The target was a protein annotated as polyketide cyclase / dehydrase and lipid transport.

Target sequence: MVRITNTIDIEAPAERVYSVLRALDAYPSWLKHSTVYRGTSAPVAQSGPSPRYEDSTMVGRMRGEIVEDVPARALQFHQRTASGSLDAGIRYELGAAGAGTRLTRTGELTTHGILRLAQPMLVRMAAAESKRMMTSLKAHLESGG

Starting minibinder: SKKTVRFQKSVLQLIIDMKKAFLEILADQDPKENKAERAAIHPQKKILDVLRPIQIKLVKEAEANSDDD

In silico complex, binder last:
């Protein structure tokens, strides 16, 4: 298991930051694709205790679910490849930064099988994607999104 | 052989994607931050040029195997 942590300050209220992160079906409107991240799909309306989604990634499709949801404070996802080659926990923590929000994203990656050989590079790429994603989120929220 | 072609296709795709992602990361970062990594740009591009024809061949072989109805 490898941990990746990124922190960014966003000039928006925590409720707004949380709402954008929580709206899984709207990710295509603000989060562009890369070689590593190829999109998130989720039902527009979800019922039940564990909202689900699917990420399309460089290592395959990853089925995910929300495992912690504390509005405007914390949001945690857990996703894994169907093969079990990659398991990822992704946790957002929202704190105050003046009138804005300090967002901390923590990723915990576990590789299995053949992906264990690629783990150092996968970690490097995941860290860069976390920064790219959070920078896109900041730009979206500060442009009025 | 069907499993072998599909496995080879998947491994090669991952290798190609990792090299592409590495180049994308370097293109987006401040050149001053990663000078040592940037020395690998030309070798990685050359490797991609070699790998692409092999990938095309494996994709065609994998498509032929998926037509077993």
């Amino acid at each position: 298991m490898v941990r990746i942590t990124n922190t960014i300050d966003i000039e928006a209220p925590a409720e707004r930051v949380y709402s954008v992160l929580r709206a899984l079906d709207a990710y295509p409107s603000w989060l562009k694709h890369s070689t590593v991240y190829r999109g998130t799909s989720a039902p527009v309306a979800q019922s039940g205790p564990s909202p689900r989604y699917e990420d399309s990634t460089m290592v395959g499709r990853m089925r995910g679910e929300i495992v912690e949801d504390v509005p405007a404070r914390a949001l945690q996802f857990h996703q894994r490849t169907a093969s079990g080659s990659l398991d990822a926990g992704i946790r957002y923590e929202l704190g105050a930064a003046g009138a804005g929000t300090r967002l901390t994203r923590t990723g915990e990656l576990t590789t299995h099988g053949i992906l264990r050989l690629a783990q150092p590079m996968l970690v490097r790429m995941a860290a860069a994607e976390s920064k790219r994603m959070m920078t896109s989120l900041k730009a979206h929220l500060e442009s009025g999104g | 052989s069907k499993k072998t072609v599909r496995f080879q296709k998947s491994v090669l795709q991952l290798i190609i994607d990792m090299k592409k992602a590495f180049l994308e990361i370097l293109a987006d970062q401040d050149p001053k931050e990663n000078k040592a990594e940037r020395a690998a740009i030309h070798p990685q591009k050359k490797i991609l040029d070699v790998l692409r024809p092999i990938q095309i061949k494996l994709v065609k072989e994998a498509e032929a195997n998926s037509d077993d109805d």

All structures and binding changes described here were predicted by a model, not measured.

## Mutant 1: E24I/L26I

Both substitutions lay in the binder's first helix. E24 had rested against target T35 and hydrogen-bonded to its side chain and backbone, while L26 only grazed target R124. The mutant was predicted to bind far more weakly than the starting design and could not be placed reliably on the target. An isoleucine side chain cannot form hydrogen bonds, which made E24I the likelier cause.

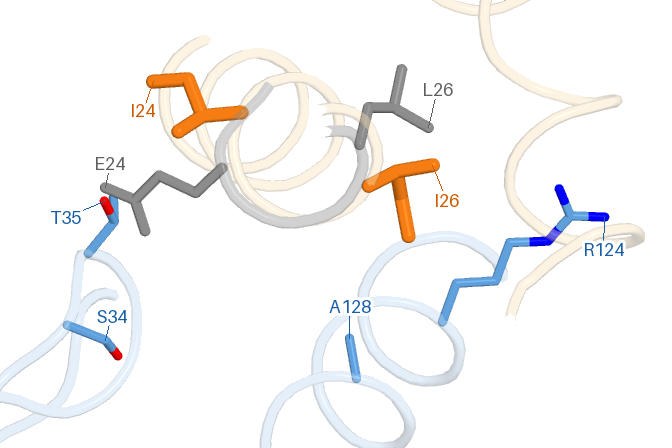
E24I/L26I, with old side chains in gray, new ones in orange, and target S34, T35, R124 and A128 in blue. Each close-up shows one of several predicted models, with close polar atoms joined by dashes; some don't hold up in repeat predictions, and the text doesn't count them.

## Mutant 2: K20H/A21T

In the starting design, K20 lightly touched target T35, and A21 sat against target T35 and M125. With histidine and threonine in their places, predicted binding was much weaker, and no dependable pose emerged. A branched threonine may have been too large for the space around the alanine methyl group, although the histidine could also have contributed.

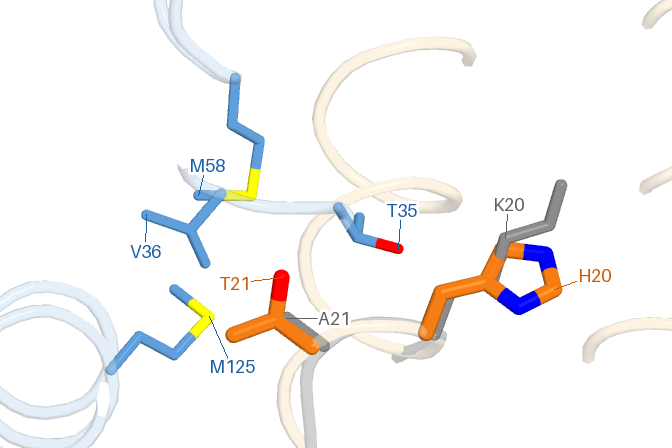
K20H/A21T laid onto the earlier design's pose, with target T35, V36, M58 and M125.

## Mutant 3: F22Y/I25V

This pair added a hydroxyl to F22, which brushed target M121, and removed a carbon from I25, which lay against target M125 and A128. The mutant was predicted to bind more weakly than the start, and its position was uncertain. Either a more polar ring or a shorter side chain could have matched this largely nonpolar patch less well.

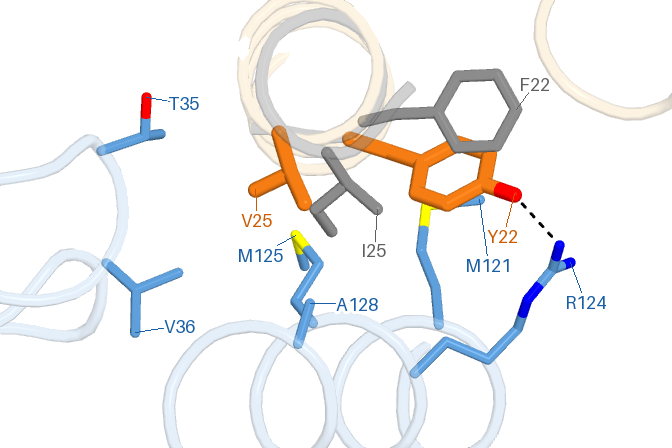
F22Y/I25V with target T35, V36, M121, R124, M125 and A128.

## Mutant 4: L14I/A21K

L14, which leaned on target M58, became isoleucine, and A21, next to target T35 and M125, became lysine. Modelled binding fell far below that of the start, with no convincing arrangement of the complex. A long, charged side chain probably fitted poorly where alanine had been, though the altered branching at position 14 was not tested separately.

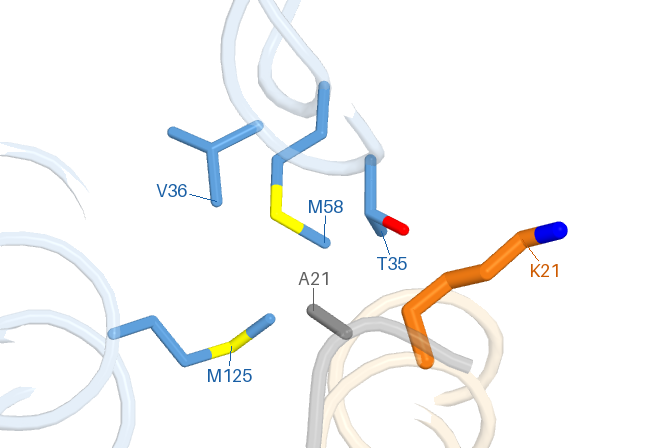
A21K with target T35, V36, M58 and M125.

## Mutant 5: F7Y/E24T

Tyrosine replaced F7, which had only a glancing contact with target I114, and threonine replaced E24, the hydrogen-bonding partner of target T35. The prediction was for much weaker binding, and the new contacts could not be established. Threonine can form hydrogen bonds, but it is uncharged and may have been too short to reach the groups that glutamate had engaged.

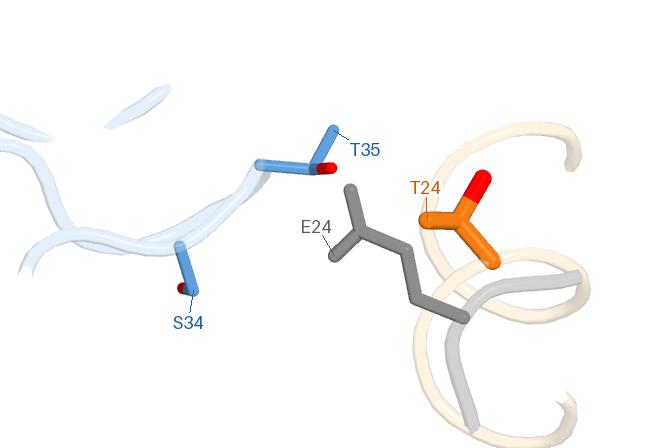
E24T with target S34 and T35.

## Mutant 6: E24T/L26V

E24T again removed the glutamate bonded to target T35, this time alongside a shortening of L26, at the fringe of target R124. This mutant was also predicted to bind far more weakly than the start and lacked a reliable pose. The same result with two different companions pointed toward the shared loss of E24, without proving it responsible.

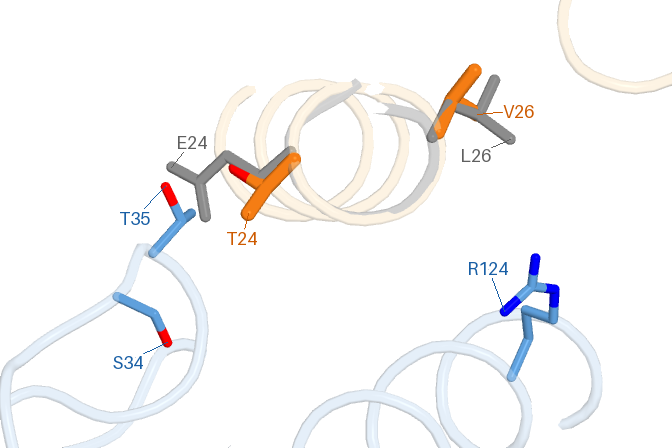
E24T/L26V superimposed on the earlier design's pose, with target S34, T35 and R124.

## Mutant 7: V11I/I25L

Both substitutions exchanged one aliphatic residue for another. V11 had scarcely reached target I114, whereas I25 had fitted against target M125 and A128. Computed binding was much weaker than for the start, and the binder's placement was unresolved. Since both positions stayed hydrophobic, side-chain shape may have mattered, but there were no trustworthy contacts to show how.

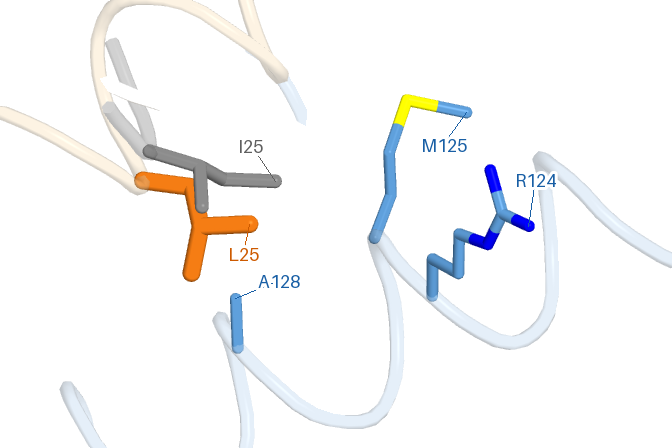
I25L with target R124, M125 and A128.

## Mutant 8: Q29N/K32E

Q29, in the loop after the binder's first helix, had hydrogen-bonded to target R124, while K32, in the second helix, had no lasting partner on the target. The Q29N/K32E mutant was predicted to bind more weakly than the start. Neither new residue held a steady contact. Asparagine, one methylene shorter than glutamine, plausibly fell short of the arginine, though the charge reversal could have acted indirectly.

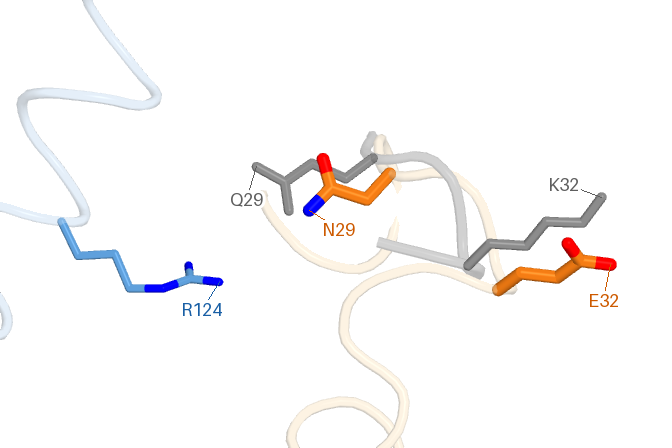
Q29N/K32E with target R124.

## Mutant 9: L14R/D17N

Arginine replaced L14, a neighbor of target M58, and asparagine replaced D17, which touched target T35 and M58 and formed a salt bridge with target R38. Predicted binding weakened sharply, leaving no credible pose. The pair removed a negative charge facing the target arginine and put a positive one beside a methionine, and either change could have been costly.

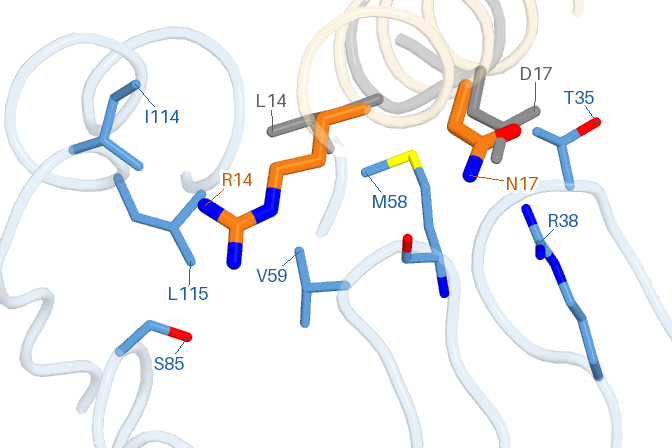
L14R/D17N laid onto the earlier design's pose, with target T35, R38, M58, V59, S85, I114 and L115.

## Mutant 10: L14F/Q44D

L14, in contact with target M58, became phenylalanine, and Q44, a second-helix residue with no consistent target contact in the starting design, became aspartate. The mutant was predicted to bind more weakly, and its geometry remained uncertain. A rigid ring may have suited the methionine less well than leucine did, but its effect could not be separated from that of the added charge.

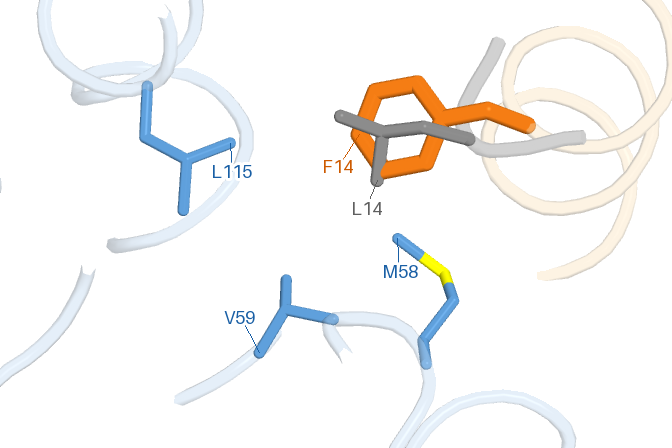
L14F with target M58, V59 and L115.

## Mutant 11: D17N/E24Y

These substitutions neutralized two acidic residues of the first helix: D17, paired with target R38, and E24, bonded to target T35. Binding was expected to be far weaker than for the start, and no well-defined complex was obtained. Asparagine cannot make a salt bridge, and tyrosine holds its hydroxyl on a bulky ring, so both polar attachments were probably compromised.

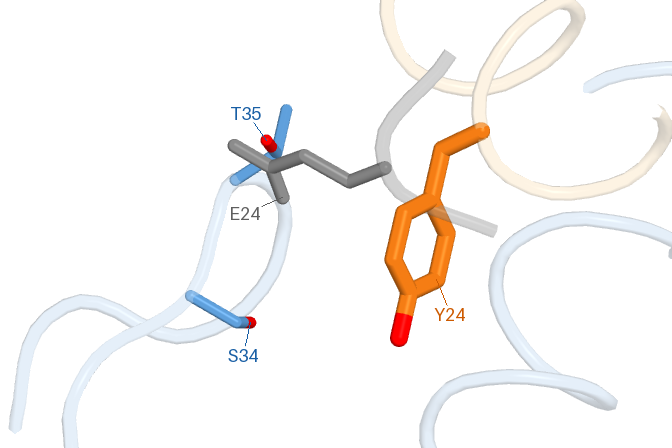
E24Y with target S34 and T35.

## Mutant 12: E24K/N34H

Lysine took the place of E24 at target T35, and histidine that of N34, which skimmed target R124. The mutant was predicted to bind much more weakly, without a settled pose, so the starting sequence remained the best design so far. Lysine donates hydrogen bonds where glutamate accepts them. Every replacement of E24 had now accompanied a large loss, suggesting a need for its carboxylate.

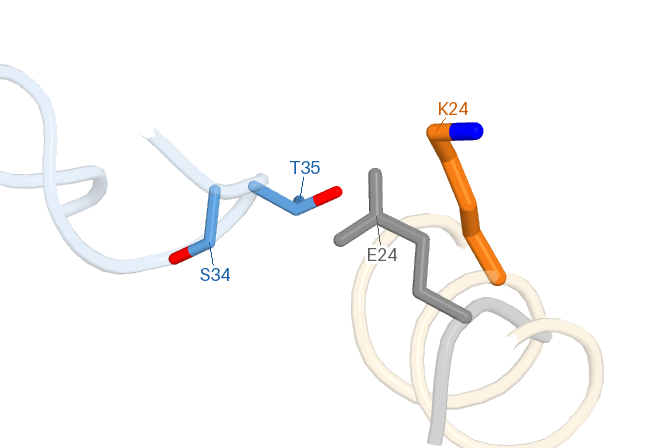
E24K with target S34 and T35.

## Mutant 13: I25Q/Q29M

I25, which rested on target M125 and A128, became glutamine, while Q29, hydrogen-bonded to target R124, became methionine. This mutant was predicted to bind far more tightly. It became the best design so far, and both substitutions were carried forward.

Q25 kept the contact with target A128 and hydrogen-bonded to the backbone of target M125, whereas M29 had no persistent target contact. Elsewhere, binder F22 settled against target R124 and M125, and binder I41 against target R124, which lost its salt bridge to binder E37. The gain may have come from the new hydrogen bond, the broader packing or both, and neither substitution could be credited alone.

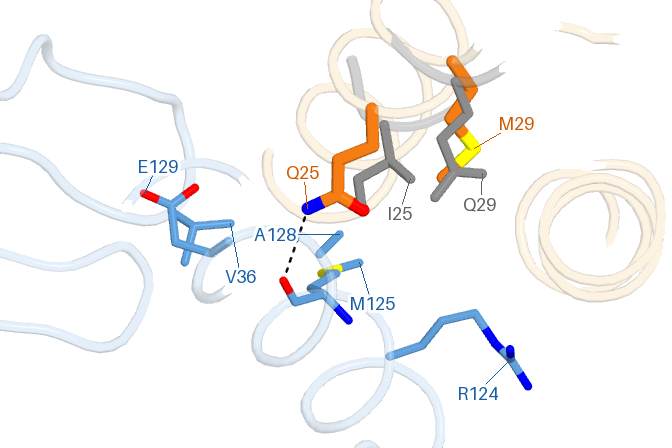
I25Q/Q29M with target V36, R124, M125, A128 and E129.

## Mutant 14: Q25I/Q44D

In the new background, Q25 reverted to isoleucine and Q44 became aspartate. Q25 had bonded to the backbone of target M125, and Q44 by now touched target M121 and hydrogen-bonded to target R124. Predicted binding was far weaker than for mutant 13, with no reliable placement. Isoleucine could not keep the backbone bond, and aspartate may have been too short or too highly charged to lie along the methionine; this mutant alone could not distinguish these explanations.

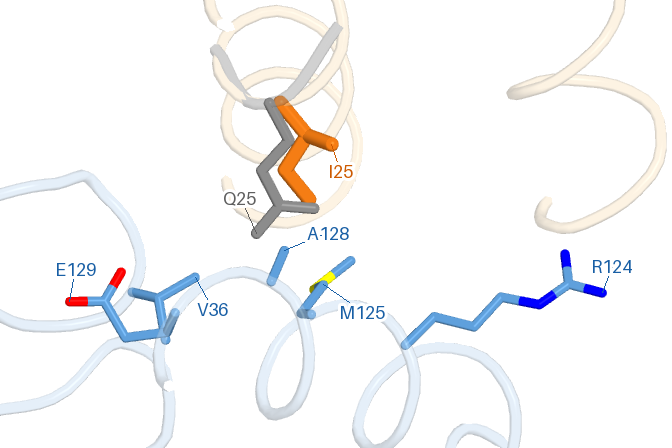
Q25I with target V36, R124, M125, A128 and E129.

## Mutant 15: D17E/A21K

D17, the salt-bridge partner of target R38, was lengthened to glutamate, and A21, against target T35 and M125, became lysine. The mutant was predicted to bind much more weakly than the best design so far, and its contacts were unresolved. As in mutants 2 and 4, crowding at position 21 was a plausible cause, although glutamate might also have misplaced the negative charge.

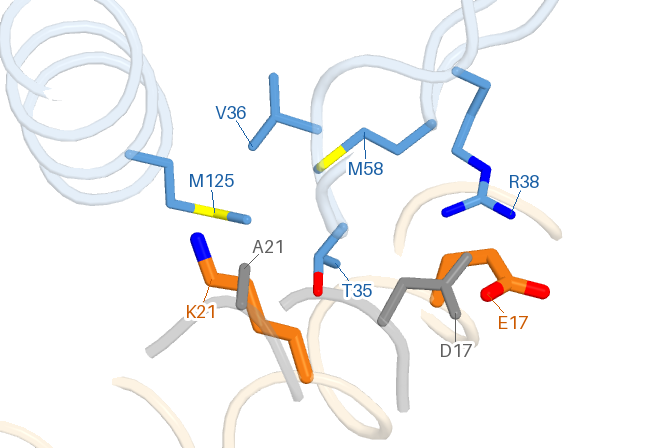
D17E/A21K with target T35, V36, R38, M58 and M125.

## Mutant 16: M18A/A40I

M18, nestled among target M58, A118, M121 and M125, was cut back to alanine, while A40, against target R124, was enlarged to isoleucine. Modelled binding dropped far below that of mutant 13, and no clear pose remained. Removing a flexible, nonpolar side chain probably left a gap among the target's methionines, and the isoleucine may also have crowded the arginine.

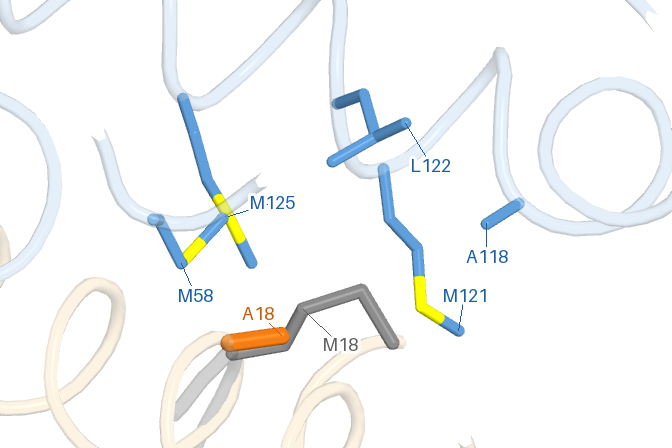
M18A superimposed on the earlier design's pose, with target M58, A118, M121, L122 and M125.

## Mutant 17: F7W/K20E

Tryptophan replaced F7 and glutamate replaced K20, which in the best design so far lay against target I114 and T35, respectively. The mutant was predicted to bind more weakly.

W7 met target L117 instead, and E20 had no stable contact. Binder V11 gained contacts with target I114 and L117, and binder L14 with target I114. However, binder D17 lost both its salt bridge to target R38 and its contact with target M58, and binder M18 parted from target A118. The first helix seemed to have shifted, gaining hydrophobic contacts toward one end at the expense of more valuable central ones.

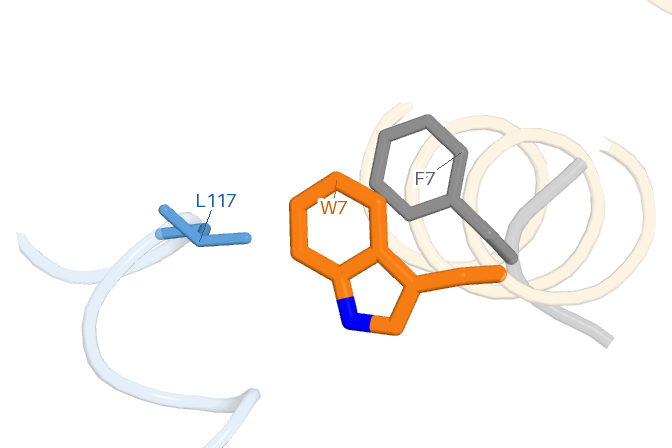
F7W with target L117, the old binder laid onto the new pose.

## Mutant 18: F7R/Q25R

Arginine replaced both F7, which covered target I114, and Q25, which engaged target A128 and the backbone of target M125. Much weaker binding was predicted than for mutant 13, and the binder could not be positioned with confidence. Both sites were largely nonpolar and probably accommodated a charge poorly, and binder R25 may also have been repelled by target R124.

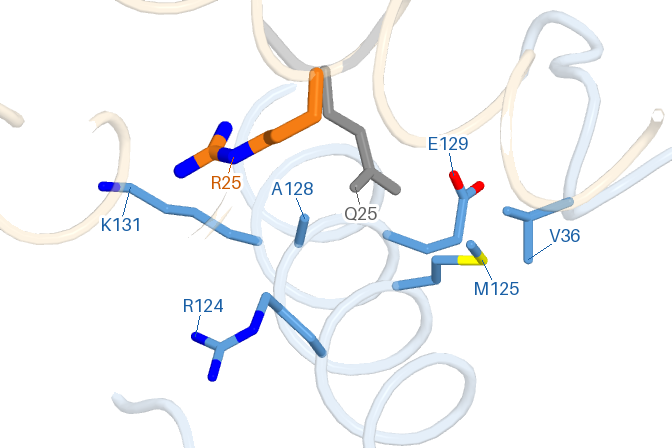
Q25R laid onto the earlier design's pose, with target V36, R124, M125, A128, E129 and K131.

## Mutant 19: Q25I/V50A

Q25, bonded to the backbone of target M125 and touching target A128, again reverted to isoleucine, now alongside a shortening of V50, a second-helix residue with no regular target contact. The mutant was predicted to bind more tightly than mutant 13, and both substitutions were kept.

I25 lay against target M125 and A128, while A50 made no steady contact. Binder L14 regained its packing with target M58, and binder E37 its salt bridge with target R124. The backbone hydrogen bond thus appeared dispensable, making Q44D the likelier source of the loss in mutant 14. V50A may have adjusted how the binder's helices sat together, but the contacts did not explain its role.

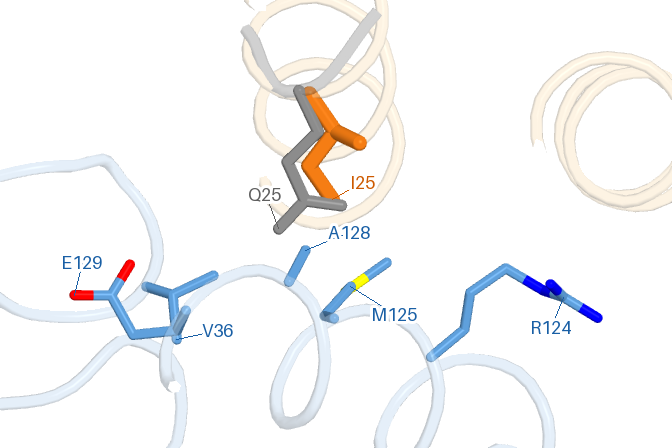
Q25I with target V36, R124, M125, A128 and E129.

## The final design and the target's preferences

Mutant 19 was the best design overall and was predicted to bind far more tightly than the start, with a confidently modelled interface. It differed from the start only by Q29M/V50A. Neither residue held a steady target contact, so their effect was presumably indirect.

Final sequence: SKKTVRFQKSVLQLIIDMKKAFLEILADMDPKENKAERAAIHPQKKILDALRPIQIKLVKEAEANSDDD

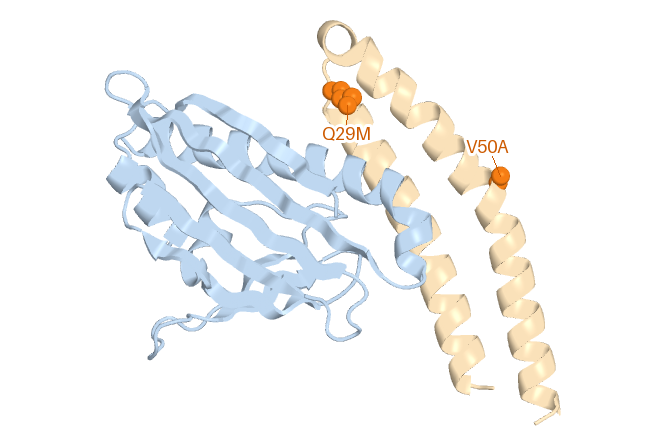
The whole final complex, with the target in pale blue, the binder in pale orange and the side chains that differ from the start as orange spheres.

The predictions favored a first helix that presented a closely fitted nonpolar face to the target's methionine-rich surface. Binder M18 lay at its center, among target M58, A118, M121, L122 and M125, supported by aromatic F7 and F22, aliphatic L14 and a small residue, alanine, at position 21. Position 25 accepted isoleucine or glutamine, depending on the accompanying substitutions. Two acidic binder residues bordered this face, D17 pairing with target R38 and E24 hydrogen-bonding to target T35. From the second helix, acidic E37, nonpolar I41 and polar Q44 engaged target R124, while Q44, I47 and L48 covered target M121.

The predictions disfavored mutants that replaced D17 or E24, enlarged A21, truncated M18, put arginine at positions 7, 14 or 25, or put aspartate at position 44. Even conservative exchanges at L14 and I25 accompanied weaker predicted binding. Because every mutant carried two substitutions, these preferences remained inferences, best supported where the pattern recurred, as it did for the glutamate at position 24 and the alanine at position 21.